Questions on a nanobody against a cyanobacterial methyltransferase

The target is a SAM-dependent methyltransferase from Cyanophyceae, an enzyme of the family that moves methyl groups from S-adenosylmethionine onto other molecules. The sequence used here may be one domain of a longer protein. The binder is a nanobody of 123 residues. Every structure and every outcome described below is computed, not measured at the bench.

Target sequence: MKNSIQNHYQNLASQYDKFWGDSSQFINFLTQAIIENLQLKPTDILVDLGCGTGIYSKEIRAQINLKNKIICVDPSDKMLEKIPNNSYYQTVVKDAVEFANEPGNYDKILIKEMIHHIDNKEKLLKGLFYRLNKQGILLIILLPPTIEYPLFKQALSVYESVQPHYNDLVNLCENIGFKTKVNFIDYNVSISKEKYFNMVKNRYMSLLSRFNDEELEQGLIEMRENYTNVSNLEFCDRFVFLVAKK
Starting binder sequence: QVQLQESGGGLVQAGGSLRLSCTASGRTYPLKVMGWFRQAPGKDREFVAAIRWRGGKTDNAGSVKGRFTISRDNAKNTVYLQMNSLKPEDTAVYYCAANVGISRRNESRYAYWGQGTQVTVSS

Structure prediction before any mutation:
């Protein structure tokens, strides 16, 4: 379960670029928000925990001249092969909980959309608390409890039944000793209706794998009926930025 | 297919109040924005107010800010326009509209429209 969900999210980021039009506009936008919420300085030691193929680490380096290598951690060596191990990046093949509980001192830690795959969140977050230098920041990025995606009703119901509320993580972080703030980062999407329906047909989100082909086709028929009068779908892609400061 | 039914229009003296309602029926699930537009005699239809279906974020035209309040009742699939401190220049046919996208002010993005309800403000 853990590895297939991680692979899905990394694949989704790549598909997101392909389907949201000209390339990197979304990644550029979200990375600006990441740098701002981490209060990232050129002298910081940054960990990208659960980095996958390093899409966000690469964009972070494009936007800010970090003096230190970004430490890119992922349990999949296959994913990390896409990241050069050079003067800009240090790759670490390691489970997140194991990494968090080994010696090291870091200024900023990014966890993007992977925390839900971790069984022992307390052990992870406690470890990261000790790894952070004084005044260090852990940024956790997750989807909100409800989404506005133009999916069929049953898909949204499944999402809402399995997506934990971010307040649980806030409480856990505060009990460990973090001072927390929650920000919402909204990206307005406009996408061709037919392009989005094709993404759904190809199960671009992992929750769509819970539907067999017949159920998915019925969902697509529902979506066609819901959006008959438009050629483009407009919706808000909202991200929860949980800022946890040591 | 979404049907929108307005109610609550009528004649009121200047300084008075009215509350318009708009109930949505049919395939309401994909609706993201509900709004009110108005058209005075001899004038173009203009934006009045809009509310997001989720989260409840509102948007009001400058000419009605502070006087008109848009709200919604999720259980009833209904949006309300509370109109206070009414002026003769508020006299118009008020239209409820619904959008499956996120744009609030742009009338061309609203796919569904009610038939309108007359509001007349006498001096």
């Amino acid at each position: 379960m853990k590895n297939s969900i991680q692979n899905h999210y990394q694949n989704l980021a790549s598909q997101y670029d392909k389907f949201w039009g000209d390339s990197s506009q979304f990644i550029n936008f979200l990375t600006q928000a990441i740098i701002e919420n981490l209060q990232l300085k050129p002298t910081d030691i940054l960990v990208d925990l659960g980095c996958g193929t390093g899409i966000y680490s690469k964009e972070i380096r494009a936007q800010i001249n970090l003096k230190n290598k970004i430490i890119c951690v992922d349990p999949s060596d296959k994913m990390l092969e896409k990241i050069p191990n050079n003067s800009y990046y240090q790759t670490v093949v390691k489970d997140a909980v194991e990494f968090a509980n080994e010696p090291g001192n870091y200024d900023k830690i990014l966890i993007k959309e992977m925390i839900h795959h971790i069984d022992n969140k307390e052990k992870l977050l406690k470890g990261l608390f000790y790894r952070l230098n004084k005044q260090g920041i852990l940024l956790i990025i997750l989807l909100p409890p409800t989404i506005e995606y133009p999916l069929f009703k049953q898909a949204l119901s499944v999402y809402e039944s399995v997506q934990p509320h971010y307040n649980d993580l806030v409480n856990l972080c505060e009990n460990i000793g973090f001072k927390t703030k929650v920000n919402f980062i909204d990206y307005n999407v406009s996408i061709s209706k037919e392009k989005y329906f094709n993404m759904v047909k190809n199960r671009y989100m992992s929750l769509l794998s819970r539907f067999n082909d017949e159920e998915l086709e019925q969902g697509l028929i529902e979506m066609r009926e819901n959006y008959t009068n438009v050629s483009n779908l407009e919706f808000c892609d909202r991200f929860v930025f949980l800022v946890a400061k040591k | 297919q979404v049907q929108l039914q307005e109610s609550g229009g009528g004649l009121v003296q200047a300084g008075g109040s009215l509350r318009l309602s708009c109930t949505a029926s049919g395939r309401t699930y994909p609706l993201k924005v509900m709004g009110w537009f108005r058209q005075a005699p001899g004038k173009d239809r203009e934006f009045v107010a809009a509310i997001r279906w989720r989260g409840g974020k509102t948007d009001n035209a400058g000419s009605v800010k502070g006087r008109f309040t848009i709200s919604r009742d999720n259980a009833k699939n209904t949006v309300y326009l509370q109109m206070n401190s009414l002026k003769p220049e508020d006299t118009a046919v008020y239209y409820c509209a619904a959008n499956v996208g996120i744009s609030r002010r742009n009338e061309s993005r609203y796919a569904y429209w009610g038939q309108g309800t007359q509001v007349t403000v006498s001096s």

Residues are numbered sequentially along each chain as shown, not by an antibody scheme.

The modelled site is a patch where helix, strand and loop meet. The target offers three acidic residues there: E148 on a loop, E225 on a helix and E234 on a strand. Between them lie greasier or aromatic surfaces, namely L156 and Y227 on helices and F235 on a strand, along with the polar N226 and N188. The starting binder meets this patch with all three of its loops. In CDR1, R27 pairs with the target's E225 and hydrogen-bonds to N226, Y29 lies against K153 and L156, P30 sits on N226 and Y227, and K32 reaches E148 and Y227. In CDR2, R52 forms a salt bridge with E148, and the side chain of R54 hydrogen-bonds to the backbone of I147. In CDR3, V100 rests on Y227 and V230, I102 nestles among N188, E234 and F235, R109 pairs with E234, and Y112 hydrogen-bonds to N229.

The incumbent is the best design so far, and each variant is compared with it. The starting binder is the first incumbent.

Q: The binder's Y29, in CDR1, packs against the target's K153 and L156, and its hydroxyl has no hydrogen-bond partner in the model. Predict the consequence of Y29F for target engagement.

A: Probably stronger engagement; the variant is predicted to be better and becomes the incumbent. F29 keeps the same two neighbours, K153 and L156. The likely reason is polarity: phenylalanine keeps the aromatic ring but drops a hydroxyl that was making no hydrogen bond.

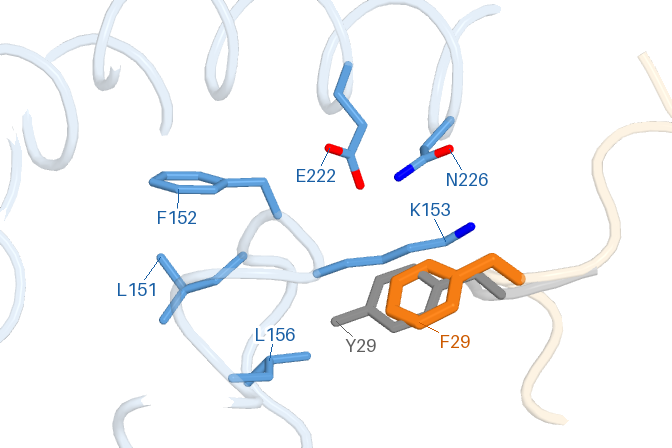
Close-up of Y29F, with the old side chain in gray, the new one in orange and target residues including K153, L156 and N226 in blue. Dashes in these pictures mark polar contacts in a single prediction; a bond that most other predictions lack is treated as absent in the text.

Q: The next variant carries three swaps: P30R in CDR1, with I102Y and A111P in CDR3. P30 sits on the target's N226 and Y227. I102 packs among N188, E234 and F235, and its backbone hydrogen-bonds to E234. A111 only grazes N229. Does the trio render the binder less effective at binding the target?

A: Yes, much less effective, by the prediction. The model cannot settle on a trustworthy placement for this variant, so there are no new contacts to read. One possible inference is that tyrosine is too large for the space I102 fills, but the three swaps came together and none can be singled out. The incumbent stays, with F29.

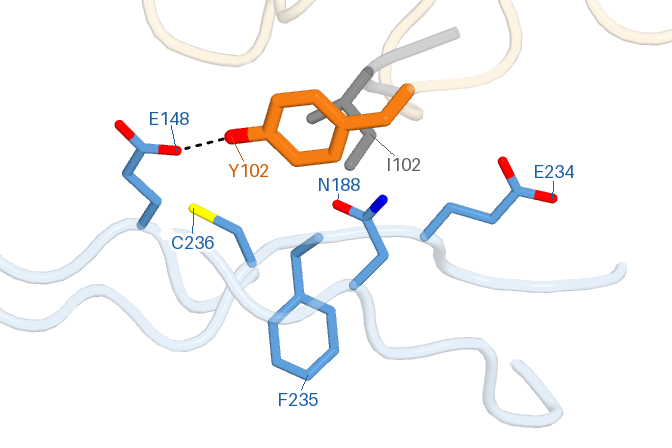
Close-up of I102Y, with the target's N188, E234, F235 and neighbouring residues.

Q: K32, in the binder's CDR1, lies along the target's acidic E148 and hydrogen-bonds to Y227. Would you expect K32L to loosen this binder's hold on the target?

A: Yes, the model expects it to loosen. L32 makes only slight contact with E148 and E234, and the backbone hydrogen bond from I102 to E234 disappears as well. A plausible reason is that leucine has neither the positive charge that suits E148 nor a group to hydrogen-bond with Y227. The swap is dropped and the incumbent keeps K32.

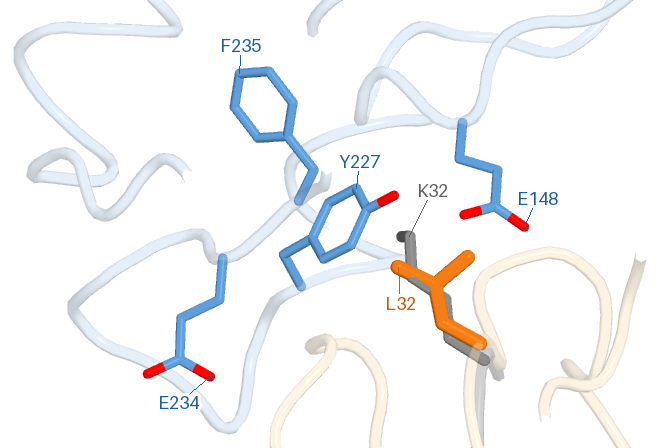
Close-up of K32L, with the target's E148, Y227, E234 and F235.

Q: Another trio: F29Y and P30I in CDR1, and R109K in CDR3. In the incumbent, F29 packs on the target's K153 and L156, P30 on N226 and Y227, and R109 forms a salt bridge with E234. Is this set of swaps likely to be harmful to binding?

A: No, likely beneficial; the variant is predicted to be better and becomes the incumbent. Y29 still packs on K153 and L156, and now also hydrogen-bonds to E222 and N226. I30 touches N226 but no longer Y227, while K109 preserves the salt bridge with E234. Elsewhere, K32 gains contact with F235, whereas R27 and V100 each lose some packing. The new hydrogen bonds may explain why a tyrosine is tolerated here after phenylalanine had been preferred, but the credit cannot be divided among three swaps.

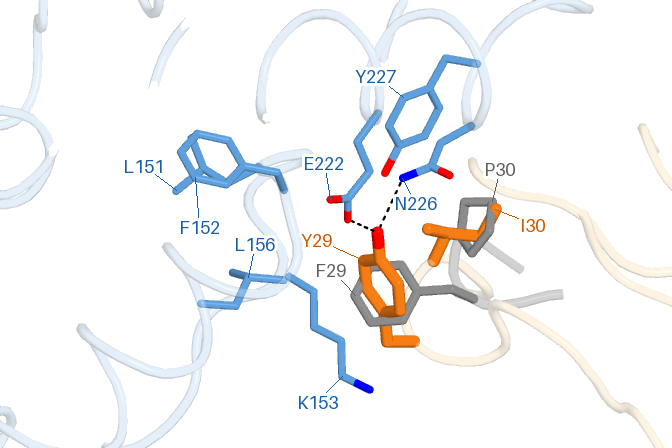
Close-up of F29Y and P30I, with target residues including K153, L156, E222, N226 and Y227.

Q: Three CDR1 swaps now arrive together: Y29W, I30T and K32H. Y29 packs on the target's K153 and L156 and hydrogen-bonds to E222 and N226; I30 rests on N226; K32 lies against E148 and F235. Predict the consequence for target engagement.

A: Probably far weaker engagement. The model gives no reliable placement, so the new side chains cannot be assigned contacts. Tryptophan is bulkier than tyrosine and may not fit the same space, though this is only a guess, and the variant does not separate its effect from those of the other two swaps. The incumbent is unchanged.

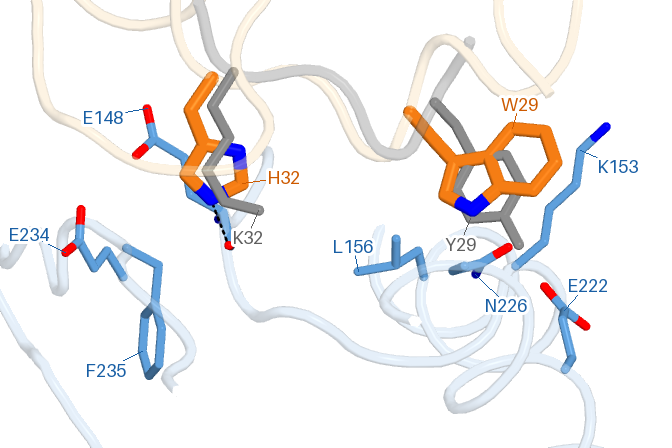
Close-up of Y29W and K32H, with target residues including E148, K153, L156, E222, N226 and F235.

Q: G55, in the binder's CDR2, has no lasting contact with the target. Does G55S render the binder less effective at binding the target?

A: No; it is predicted to be about equally effective. S55 makes no lasting contact either. The side chain of Q1, at the start of the binder, picks up a hydrogen bond to the backbone of the target's E225, but this brings no visible gain. A small swap away from the contact surface would be expected to matter little. The incumbent keeps G55.

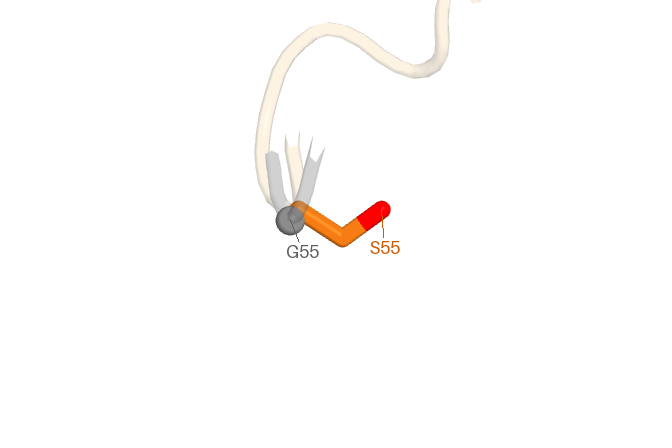
Close-up of G55S, where no target residue is close enough to be drawn.

Q: K32L returns, now against an incumbent that carries Y29, I30 and K109. Here the binder's K32 packs on the target's E148 and F235. Would you expect the swap to loosen this binder's hold on the target?

A: No, the hold is predicted to be about unchanged. L32 packs on the same two residues, E148 and F235, although the backbone hydrogen bond from I102 to E234 is lost again. The inference is that leucine's greasy side chain can make up for the missing charge when it stays against F235, which it did not do in the earlier setting. With no gain, the incumbent keeps K32.

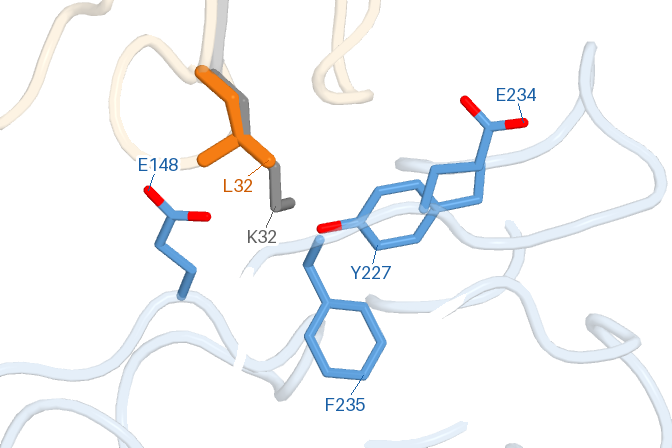
Close-up of K32L in the later incumbent, with the target's E148, Y227, E234 and F235.

Q: V33 follows K32 in CDR1 but has no lasting contact with the target. Is V33T likely to be harmful to binding?

A: No, likely neutral. T33 does not touch the target either, and no other contact is seen to change. Valine and threonine are similar in size, so exchanging one for the other away from the interface would be expected to do little. The incumbent keeps V33.

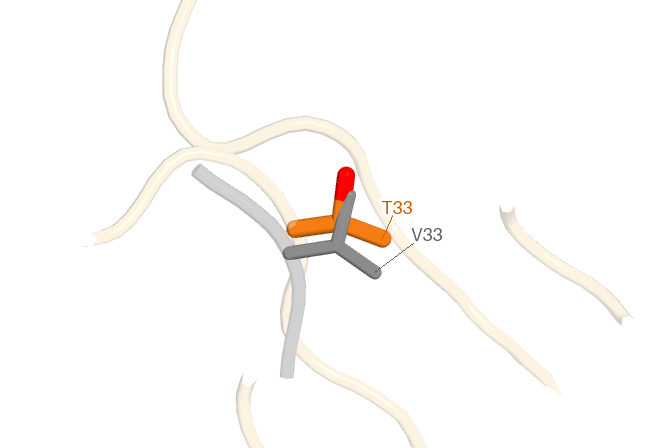
Close-up of V33T, where no target residue is close enough to be drawn.

Q: Consider R27L and I30R in CDR1 together with Y112N in CDR3. The side chain of R27 forms a salt bridge with the target's E225 and hydrogen-bonds to N226 and to the backbone of E222. I30 packs on N226, and Y112 just brushes N226. Predict the consequence of the three swaps for target engagement.

A: Probably far weaker engagement. Once more the model finds no placement it can trust, so nothing firm can be said about new contacts. Leucine at 27 cannot pair with the acidic E225, which is a reasonable suspect, but the swaps are not tested apart. The incumbent stands.

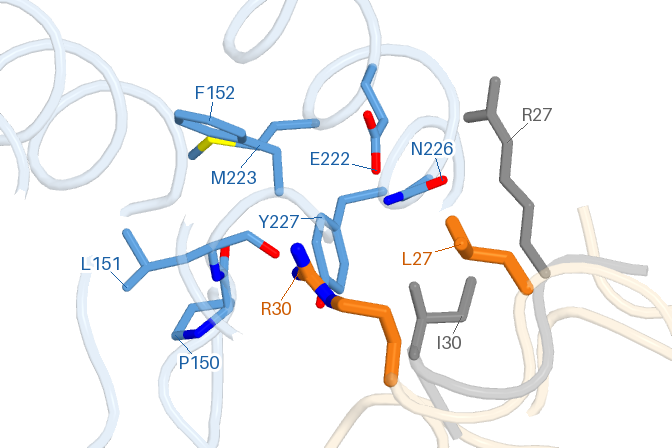
Close-up of R27L and I30R, with the variant laid onto the earlier design's pose beside target residues including E222, N226 and Y227.

Q: R54, in the binder's CDR2, has one contact of note: its side chain hydrogen-bonds to the backbone of the target's I147. Does R54L render the binder less effective at binding the target?

A: No, more effective, according to the prediction, and the variant becomes the incumbent. L54 gives up that hydrogen bond and packs on E148, C236 and R238 instead. The likely reason is that a greasy side chain gains more from this broader contact than arginine did from a single polar link.

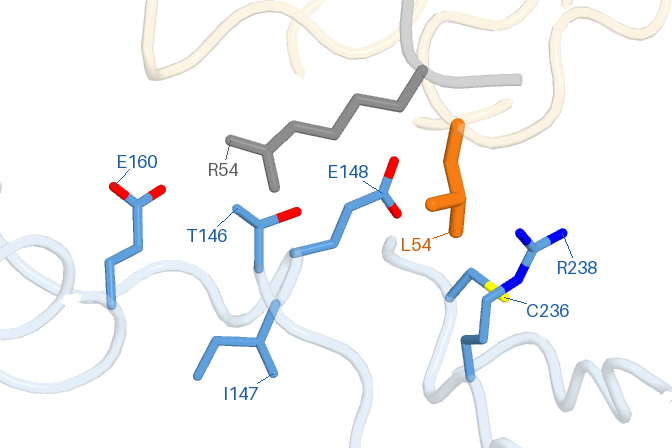
Close-up of R54L, with target residues including I147, E148, C236 and R238.

Q: I102, in CDR3, packs among the target's N188, E234 and F235, and its backbone hydrogen-bonds to E234. Would you expect I102N to loosen this binder's hold on the target?

A: Yes, it is predicted to loosen it greatly. N102 keeps the backbone hydrogen bond and the contacts with E234 and F235, and its side chain adds a hydrogen bond to the backbone of F235. It loses N188, however, and contacts weaken elsewhere: Y29 leaves L156, K32 leaves E234 and L54 leaves C236. The swap stands alone, so the drop belongs to it. Asparagine is probably too polar for a spot that isoleucine fills with greasy bulk. The incumbent keeps I102.

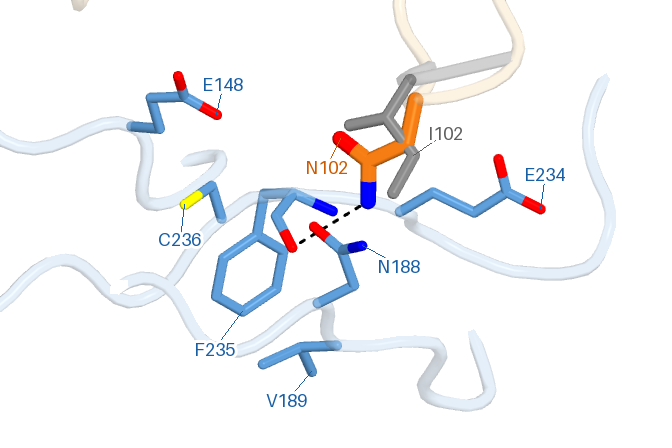
Close-up of I102N, with target residues including N188, E234, F235 and C236.

Q: In the present incumbent, K32 packs on the target's E148, E234 and F235. Is K32R, which keeps the positive charge, likely to be harmful to binding?

A: Yes, likely harmful. R32 still packs on E148, and its side chain hydrogen-bonds to that residue's backbone, but it no longer touches E234 or F235. L54 also loses C236 and R238, and the backbone hydrogen bond from I102 to E234 goes. Charge alone, it seems, is not enough; the larger arginine may not settle where lysine does. The incumbent keeps K32.

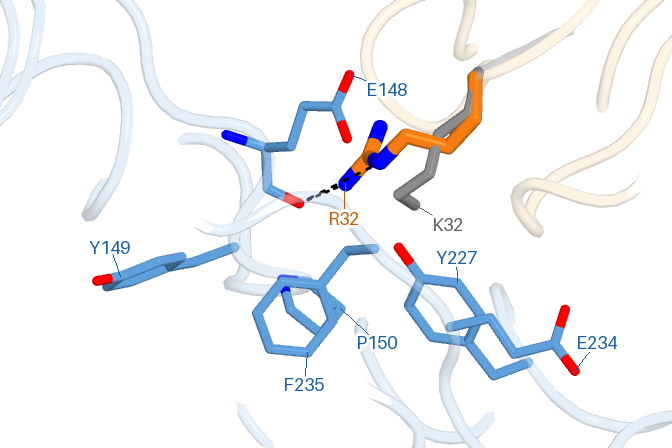
Close-up of K32R, with target residues including E148, Y149, E234 and F235.

Q: Now K32R comes with R52G in CDR2 and V100P in CDR3. K32 packs on the target's E148, E234 and F235, R52 forms a salt bridge with E148, and V100 packs on Y227. Predict the consequence for target engagement.

A: Probably far weaker engagement. R32 packs on E148 and hydrogen-bonds to the backbone of E148 and Y149. G52 has no lasting contact, and P100 makes only light contact with Y227 and E234. R27 gains a hydrogen bond to the backbone of E222, while L54 loses C236 and I102 loses its backbone hydrogen bond. K32R alone was already predicted to be worse. Glycine's inability to pair with E148 may deepen the loss, but R52G and V100P cannot be told apart. The incumbent remains.

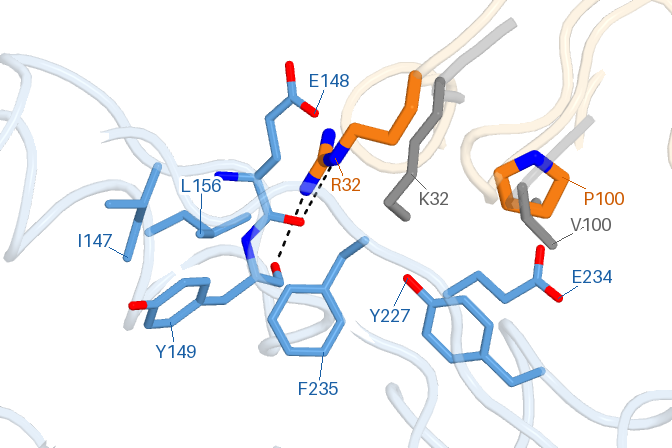
Close-up of K32R and V100P, with target residues including E148, Y149, Y227, E234 and F235.

Q: K32 packs on the target's E148, E234 and F235. Does K32I render the binder less effective at binding the target?

A: Yes, much less effective, by the prediction. I32 touches only F235, and L54 lets go of C236 and R238. Isoleucine is shorter than lysine and uncharged, so it probably cannot serve E148 and F235 together. The incumbent keeps K32.

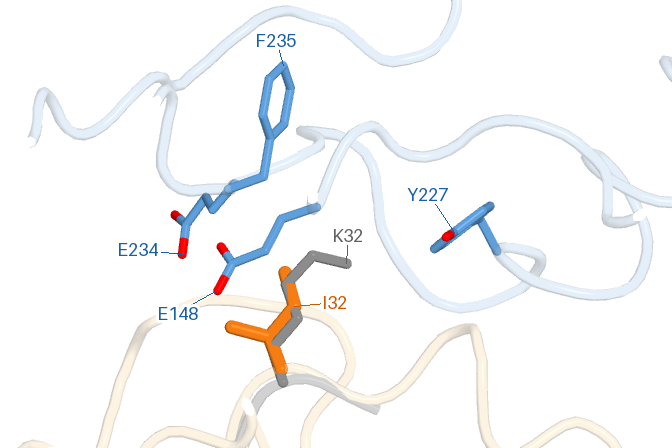
Close-up of K32I, with the target's E148, Y227, E234 and F235.

The best design overall is therefore the incumbent that R54L produced. It differs from the starting binder by P30I, R54L and R109K; position 29 went to phenylalanine and came back to tyrosine. It is predicted to be far better than the start, and the model is moderately confident of its interface.

Final binder sequence: QVQLQESGGGLVQAGGSLRLSCTASGRTYILKVMGWFRQAPGKDREFVAAIRWLGGKTDNAGSVKGRFTISRDNAKNTVYLQMNSLKPEDTAVYYCAANVGISRRNESKYAYWGQGTQVTVSS

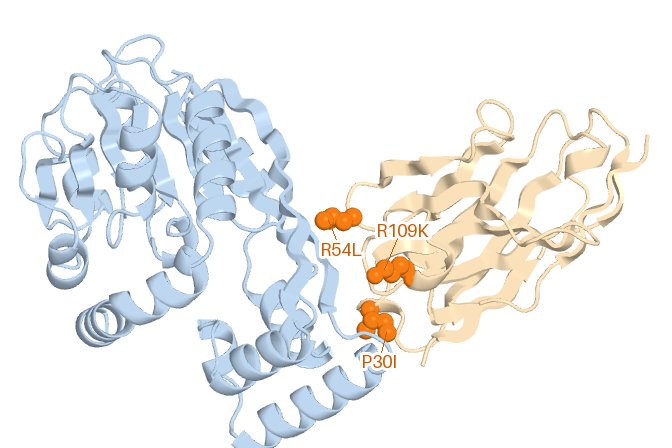
The whole final complex, with the target in pale blue, the binder in pale orange and the side chains that differ from the start shown as orange spheres.

What does this target want from a binder? The predictions favor positive charge opposite its acidic residues: R27 toward E225, R52 toward E148, and lysine or arginine at 109 toward E234. Losing the charge at 27 or 52 was seen only in bundles that fared far worse, so the need for it there is likely but not isolated.

They favor greasy bulk at 102, where asparagine alone is costly, and leucine at 54, where it packs on E148, C236 and R238. At 29 they favor an aromatic ring over K153 and L156. Phenylalanine and tyrosine both serve, while tryptophan appeared only in a failed group. Proline and isoleucine both occur at 30 in workable designs, and arginine there appeared only in two failed groups. V100 suits Y227, though its replacement was never tested alone.

Position 32 asks for a side chain that can lie along E148 and also reach F235. Lysine does so; leucine matched it in one setting and not in another; arginine and isoleucine each lost part of that contact and fared worse. Positions 33 and 55 lie away from the target and tolerated their small swaps. The things to avoid, on these predictions, are a polar side chain at 102 and any swap at 32 that gives up either E148 or F235.